# Side-chain swaps in a nanobody against TorD

The target was the cytoplasmic chaperone TorD from Sphingomonas.

Target sequence: MPQPIPSSSHDALRRAVECVGSQAALARLLGIAQPSVWKWLSKGKPLPAEYVLTVEAETGIPKEQLRPDLYRLVTEDPVVIESKGTLR

Starting nanobody, numbered sequentially along the chain: QVQLQESGGGLVQAGGSLRLSCAASGSIASDFLLTWYRQAPGKQREWVATMESDGTINYASSVEGRFTLSRDNAKNTVYLQMNSLKPEDTAVYYCNLDPPDDEYWGQGTQVTVSS

Folding the sequences together gives this model.
């Protein structure tokens, strides 16, 4: 049986940890306890929503990869004027 | 199945030292975080020190430079050496082992630092 492919959101979190250097480094960057980061990594959890923009800014990993359930690729129409701002 | 047993707590005067032990029995997964936590009466539990399965160690800022984490793989035991103890270090200290599939806690050991 082929192995299940890990969720892309969890893969993005693992890449963020690698980018900053370690789970401890990510915890320091976010101002939280390292065991909290370990629980996300070990239990297959995505990055909590409140940290997504900070992690995108620090690592360059897009918010659409970190939390695709909260952010999706935007069409070429601007949300403010043309698309009427439908959100997921 | 893993069981954890802390030991080494007690009463010590400020400036003194204690060494806590966390002995694990059973088969430990190859990937885990080991954390010492402490909890003083009326306060929330806080992390103190962590050891990753590869031996990487981190400390909370309140204890860095005074506490040292080490392990003896032959005995499946992790040690927390606590030097320069202060009354604010008074707490129940808990050992936590957190592999991917489960999480294990010891019963805790009391550390009391008198002035």

All structures and effects on binding described here were computed, not measured.

## Step 1: N58Q

N58, in the binder's CDR2, rested against target A24. Swapping it for glutamine made the design rank far worse, and no reliable binding pose emerged. Glutamine keeps the amide but adds a methylene group, so the amide's reach probably mattered.

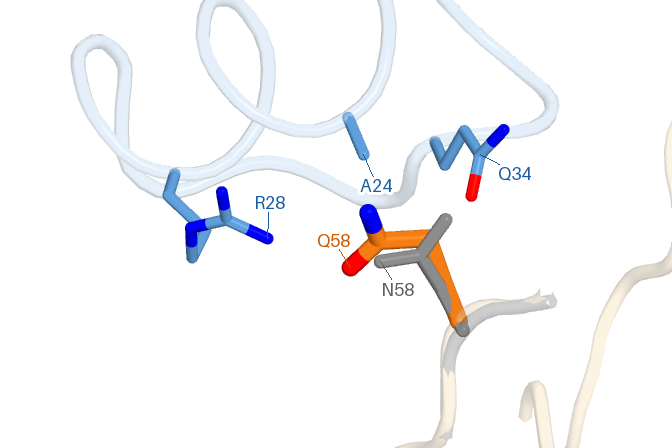
N58Q overlaid on the earlier pose near target A24, R28 and Q34, with the old side chain gray, the new one orange and target residues blue. Throughout, dashed lines are the polar contacts of just the one model drawn; some don't hold up in repeat predictions, and the text doesn't count them.

## Step 2: P99A

In CDR3, the backbone of P99 hydrogen-bonded to target K43. Alanine here was predicted to destabilize the complex. The bond survived, but binder Y37, T50 and E52 lost their packing against target P35, Q34 and Q23, respectively, suggesting a shift across the interface.

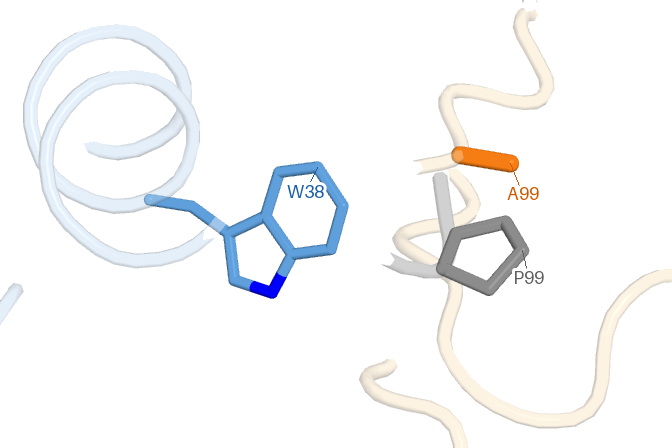
P99A beside target W38.

## Step 3: L33G

L33 of CDR1 lay against target P35 and W38. Its replacement by glycine was predicted to diminish binding sharply, and the binder could not be placed with confidence. Removing the side chain probably left those two rings without a nonpolar partner.

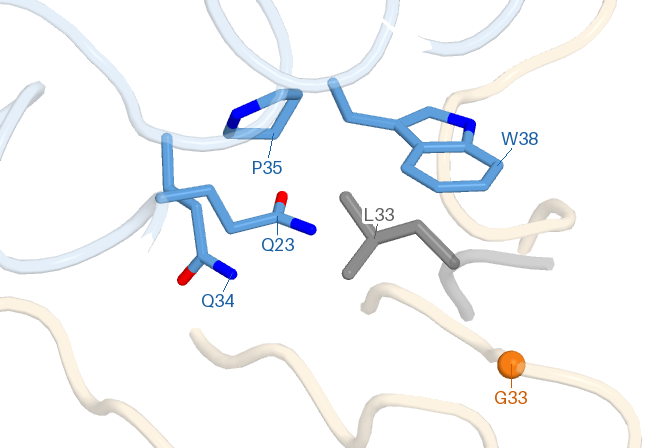
L33G on the earlier pose, with target Q23, Q34, P35 and W38.

## Step 4: F32Y

The neighboring binder residue, F32, only grazed target W38. The tyrosine variant ranked worse. Y32 made the same marginal contact, so the cost of the added hydroxyl went unexplained.

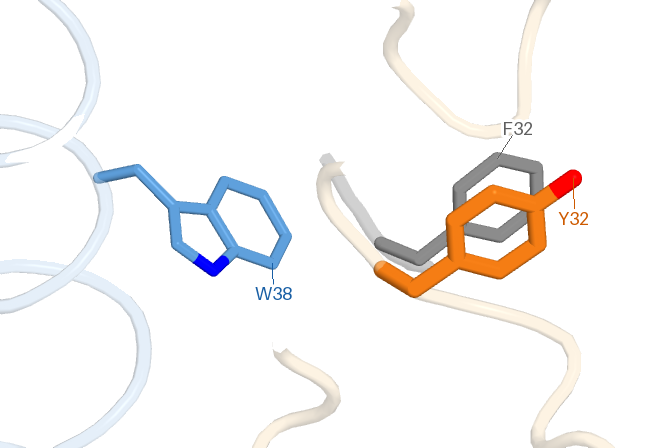
F32Y next to target W38.

## Step 5: F32L

Leucine next replaced binder F32, exchanging the ring at the edge of target W38 for a branched side chain. The swap was predicted to destabilize the complex greatly and gave no dependable pose. So light a contact hardly explained this, though the shape of CDR1 may have changed.

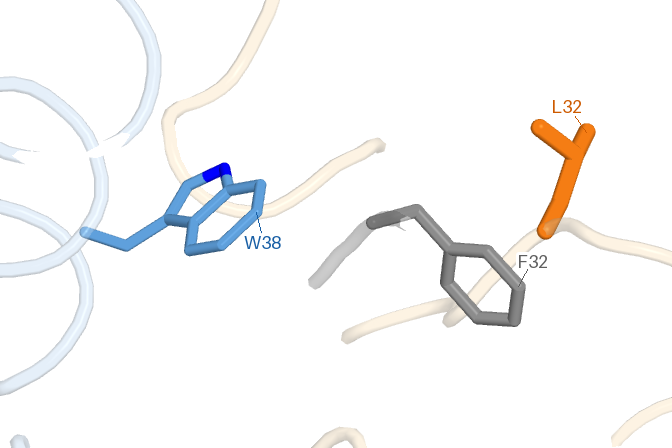
F32L on the earlier pose, beside target W38.

## Step 6: D31Q

D31, also in CDR1, brushed target W38. With glutamine there, the design ranked far worse and its placement was uncertain. The short, charged aspartate may have supported the loop or complemented nearby target lysines, but its contacts established neither role.

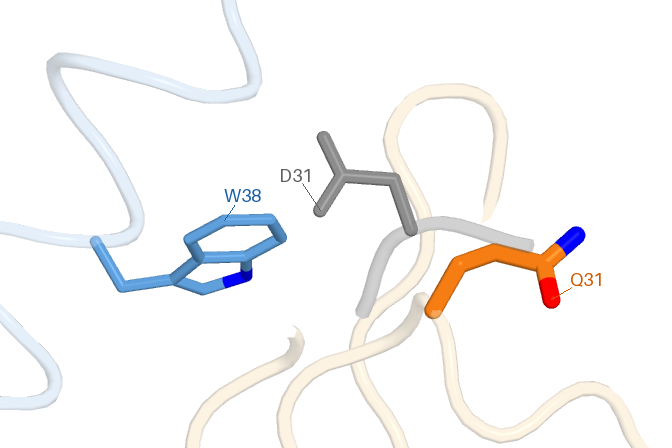
D31Q overlaid on the earlier pose near target W38.

## Step 7: N58S

Serine offered a shorter polar side chain where binder N58 met target A24. This swap was predicted to diminish binding substantially. S58 only skimmed target A24 and Q34, binder T50 lost its hydrogen bond and packing with Q34, and binder E52 lost its packing against target Q23. Asparagine apparently helped seat the rest of CDR2.

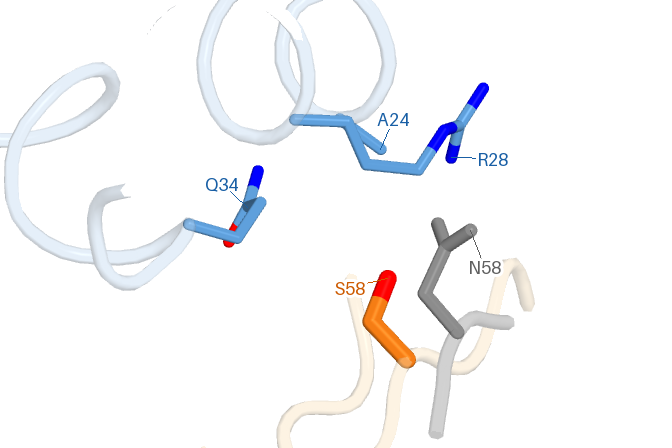
N58S with target A24, R28 and Q34.

## Step 8: E103D

E103 of CDR3 formed a salt bridge with target K39. Shortening it to aspartate was predicted to destabilize the complex severely, leaving no trustworthy pose. Because the charge was unchanged, the likely problem was reach.

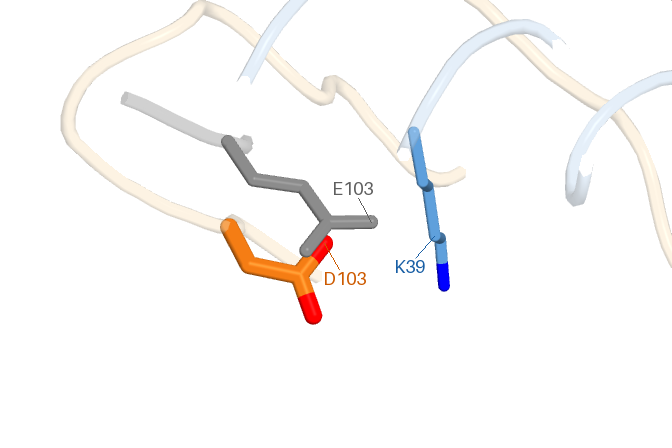
E103D beside target K39.

## Step 9: N58I

Binder N58, against target A24, was next swapped for isoleucine. The variant ranked far worse and had no clear binding arrangement. Although alanine is a nonpolar partner, this site seemed unsuited to a branched hydrocarbon that cannot form hydrogen bonds.

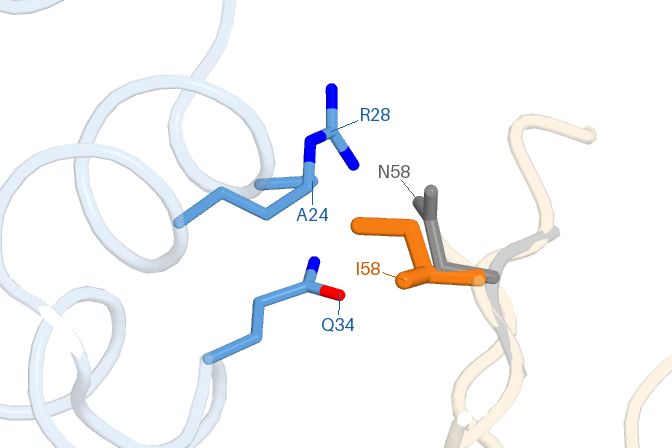
N58I on the earlier pose, with target A24, R28 and Q34.

## Step 10: N58R

Arginine brought length and positive charge to the same binder position opposite target A24. It was predicted to diminish binding greatly, and no convincing pose was found. Crowding or repulsion from nearby target R28 could have been responsible.

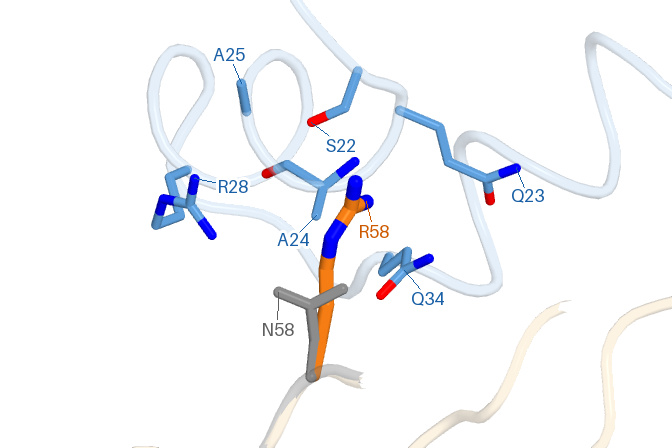
N58R on the earlier pose, among target S22, Q23, A24, A25, R28 and Q34.

## Step 11: E52L

E52 of CDR2 leaned on target Q23 and hydrogen-bonded to target Q34. Leucine in its place ranked far worse, with no reliable pose. A nonpolar group probably fitted poorly beside these polar amides. The starting sequence thus remained the working design.

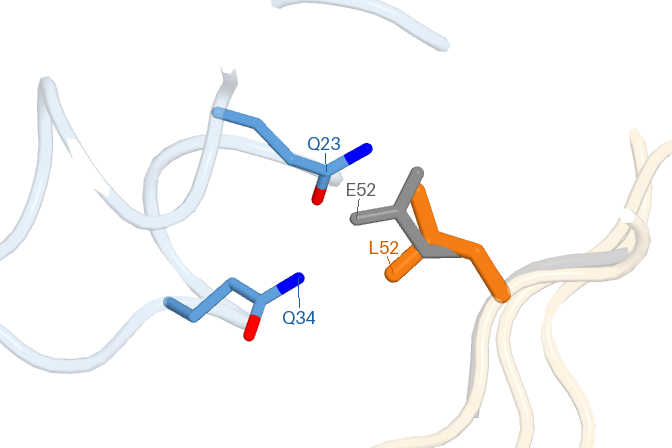
E52L on the earlier pose, near target Q23 and Q34.

## Step 12: T50S

T50 of CDR2 hydrogen-bonded to target Q34 and pressed against both Q34 and P35. Serine, which keeps the hydroxyl but lacks the methyl group, was predicted to stabilize the complex, and T50S entered the working design.

S50 retained only the hydrogen bond, while binder L33, W47 and N58 gained packing against target Q34. Binder T35 lost its packing with target P35, and binder E52 lost its contacts with target Q23 and Q34. Removing the methyl plausibly let Q34 settle more snugly into the binder, outweighing those losses.

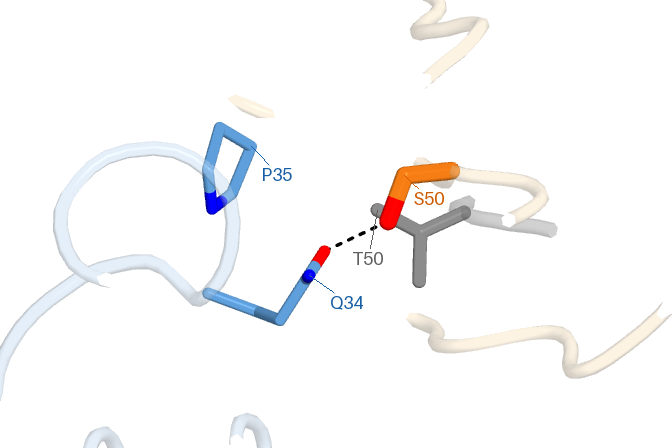
T50S with target Q34 and P35.

## Step 13: D98A

D98 of CDR3 formed salt bridges with target K39 and K43, lay against target W38 and made a backbone hydrogen bond to it. The alanine variant ranked worse than the new working design.

A98 kept just the backbone bond. Binder P99, P100 and D102 also lost backbone bonds to target K43, although P100 gained packing against target S42. The carboxylate probably both paired with the lysines and held K43 where the loop could reach it.

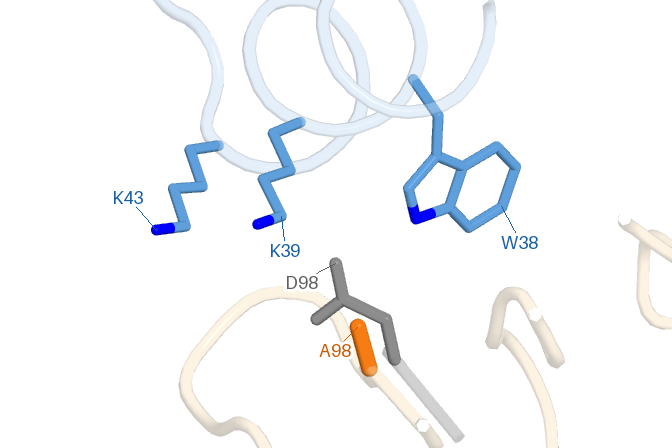
D98A with target W38, K39 and K43.

## Step 14: E103D

Binder E103, still paired with target K39, was again swapped for aspartate, now with S50 present. The change was predicted to diminish binding. D103 scarcely reached K39, and binder Y37 lost its packing against target P35. The missing salt bridge supported the inference that glutamate's extra length was needed.

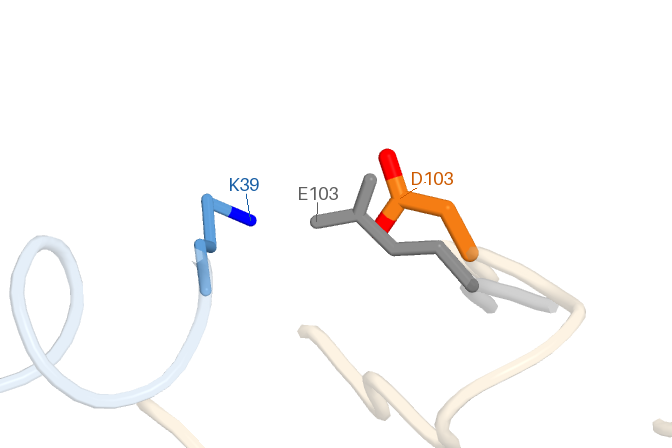
E103D near target K39.

## Step 15: F32N

Polar asparagine replaced binder F32 at the fringe of target W38. The design ranked about the same, and the swap was not kept. N32 touched W38 just as lightly, so an aromatic ring seemed dispensable, at least alongside S50. The contacts did not explain why tyrosine and leucine had fared worse in the starting design.

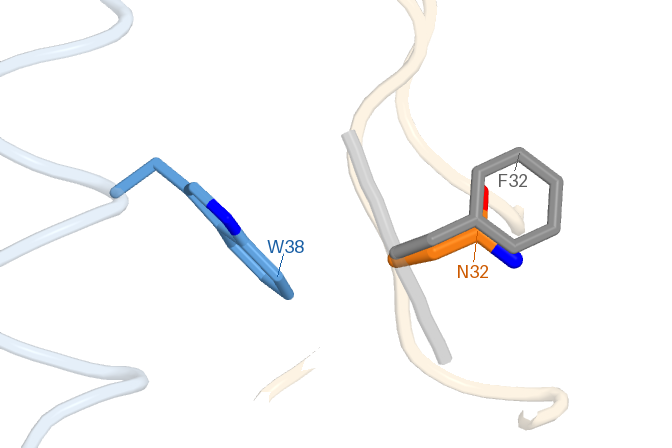
F32N beside target W38.

## Step 16: L33V

By now, binder L33 packed against target Q34 as well as P35 and W38. Valine was predicted to destabilize the complex strongly and yielded no credible pose. Together with the glycine result, this suggested that the position needed leucine's reach, and that being nonpolar was not enough.

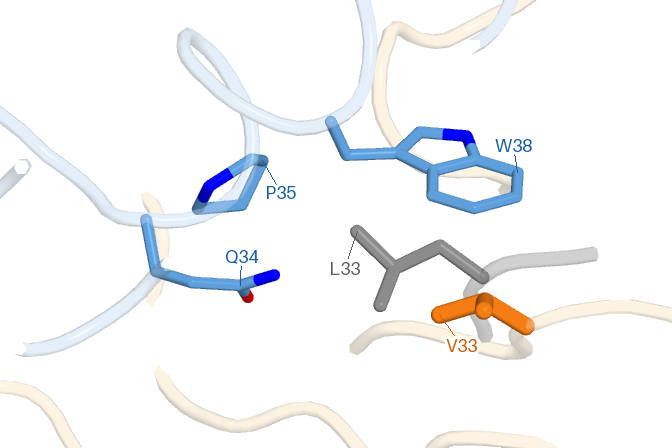
L33V on the earlier pose, with target Q34, P35 and W38.

## Step 17: P99L

Binder P99, with its backbone bond to target K43, was swapped for leucine. This was predicted to boost binding, and P99L joined T50S in the working design.

L99 kept the bond and gained no contacts. Binder L33 and Y37 lost packing against target Q34 and P35, respectively, and binder D98 lost its backbone bond to target W38, so the contacts did not explain the gain. Since alanine had ranked worse, albeit before T50S, leucine's bulk may have mattered more than the removal of proline.

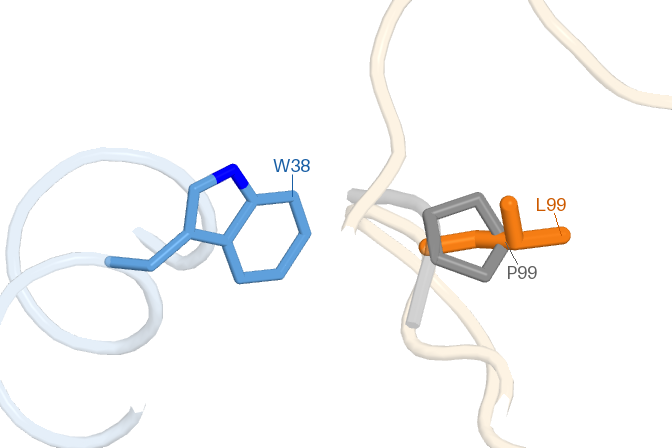
P99L beside target W38.

## Step 18: P100N

P100 of CDR3 now made only glancing contact with target W38, S42 and K43. Asparagine ranked worse. N100 made a backbone hydrogen bond to K43, but binder D102 lost its own. Proline's rigidity may have held the loop in a more useful shape, and P100 stayed.

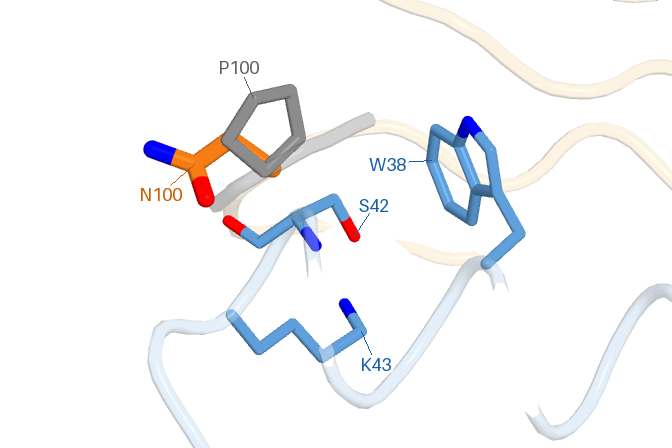
P100N with target W38, S42 and K43.

## The resulting design: T50S+P99L

The best design overall carried T50S+P99L. It ranked better than the start, and its interface was predicted with confidence.

Final sequence: QVQLQESGGGLVQAGGSLRLSCAASGSIASDFLLTWYRQAPGKQREWVASMESDGTINYASSVEGRFTLSRDNAKNTVYLQMNSLKPEDTAVYYCNLDLPDDEYWGQGTQVTVSS

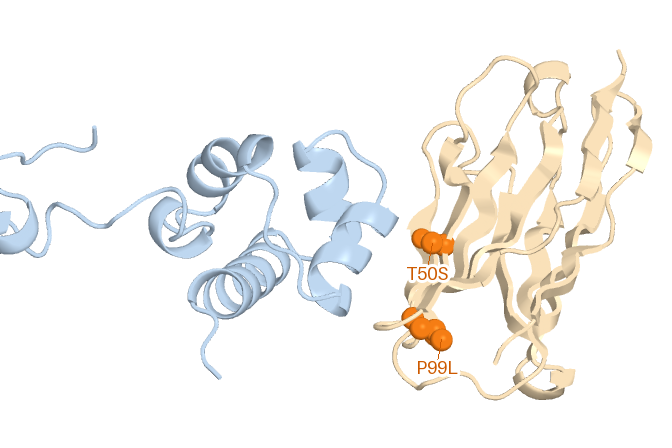
The whole final complex, with the target pale blue, the binder pale orange and the T50S+P99L side chains as orange spheres.

## What this target wants from a binder

Around target Q34, the predictions favored compact polar side chains: serine at binder position 50 and asparagine at 58. Both hydrogen-bonded to Q34 in the final complex, and N58 also lay against target A24. Larger nonpolar groups completed this patch, with binder L33 covering target P35 and W38, and framework W47 meeting target A33, Q34 and P35.

At target K39 and K43, the predictions favored an acidic CDR3. Binder D98 paired with both lysines, E103 reached K39, and the backbone at L99 and D102 held K43. Leucine was preferred at binder position 99 and proline at 100.

The binder changes to avoid, by these predictions, were shortening L33 or E103, removing the charge of D98, and making N58 longer, smaller or nonpolar. E52L, D31Q, F32Y and F32L also ranked worse in the starting design, so even residues in light contact, such as D31 and F32, could not be assumed free to change.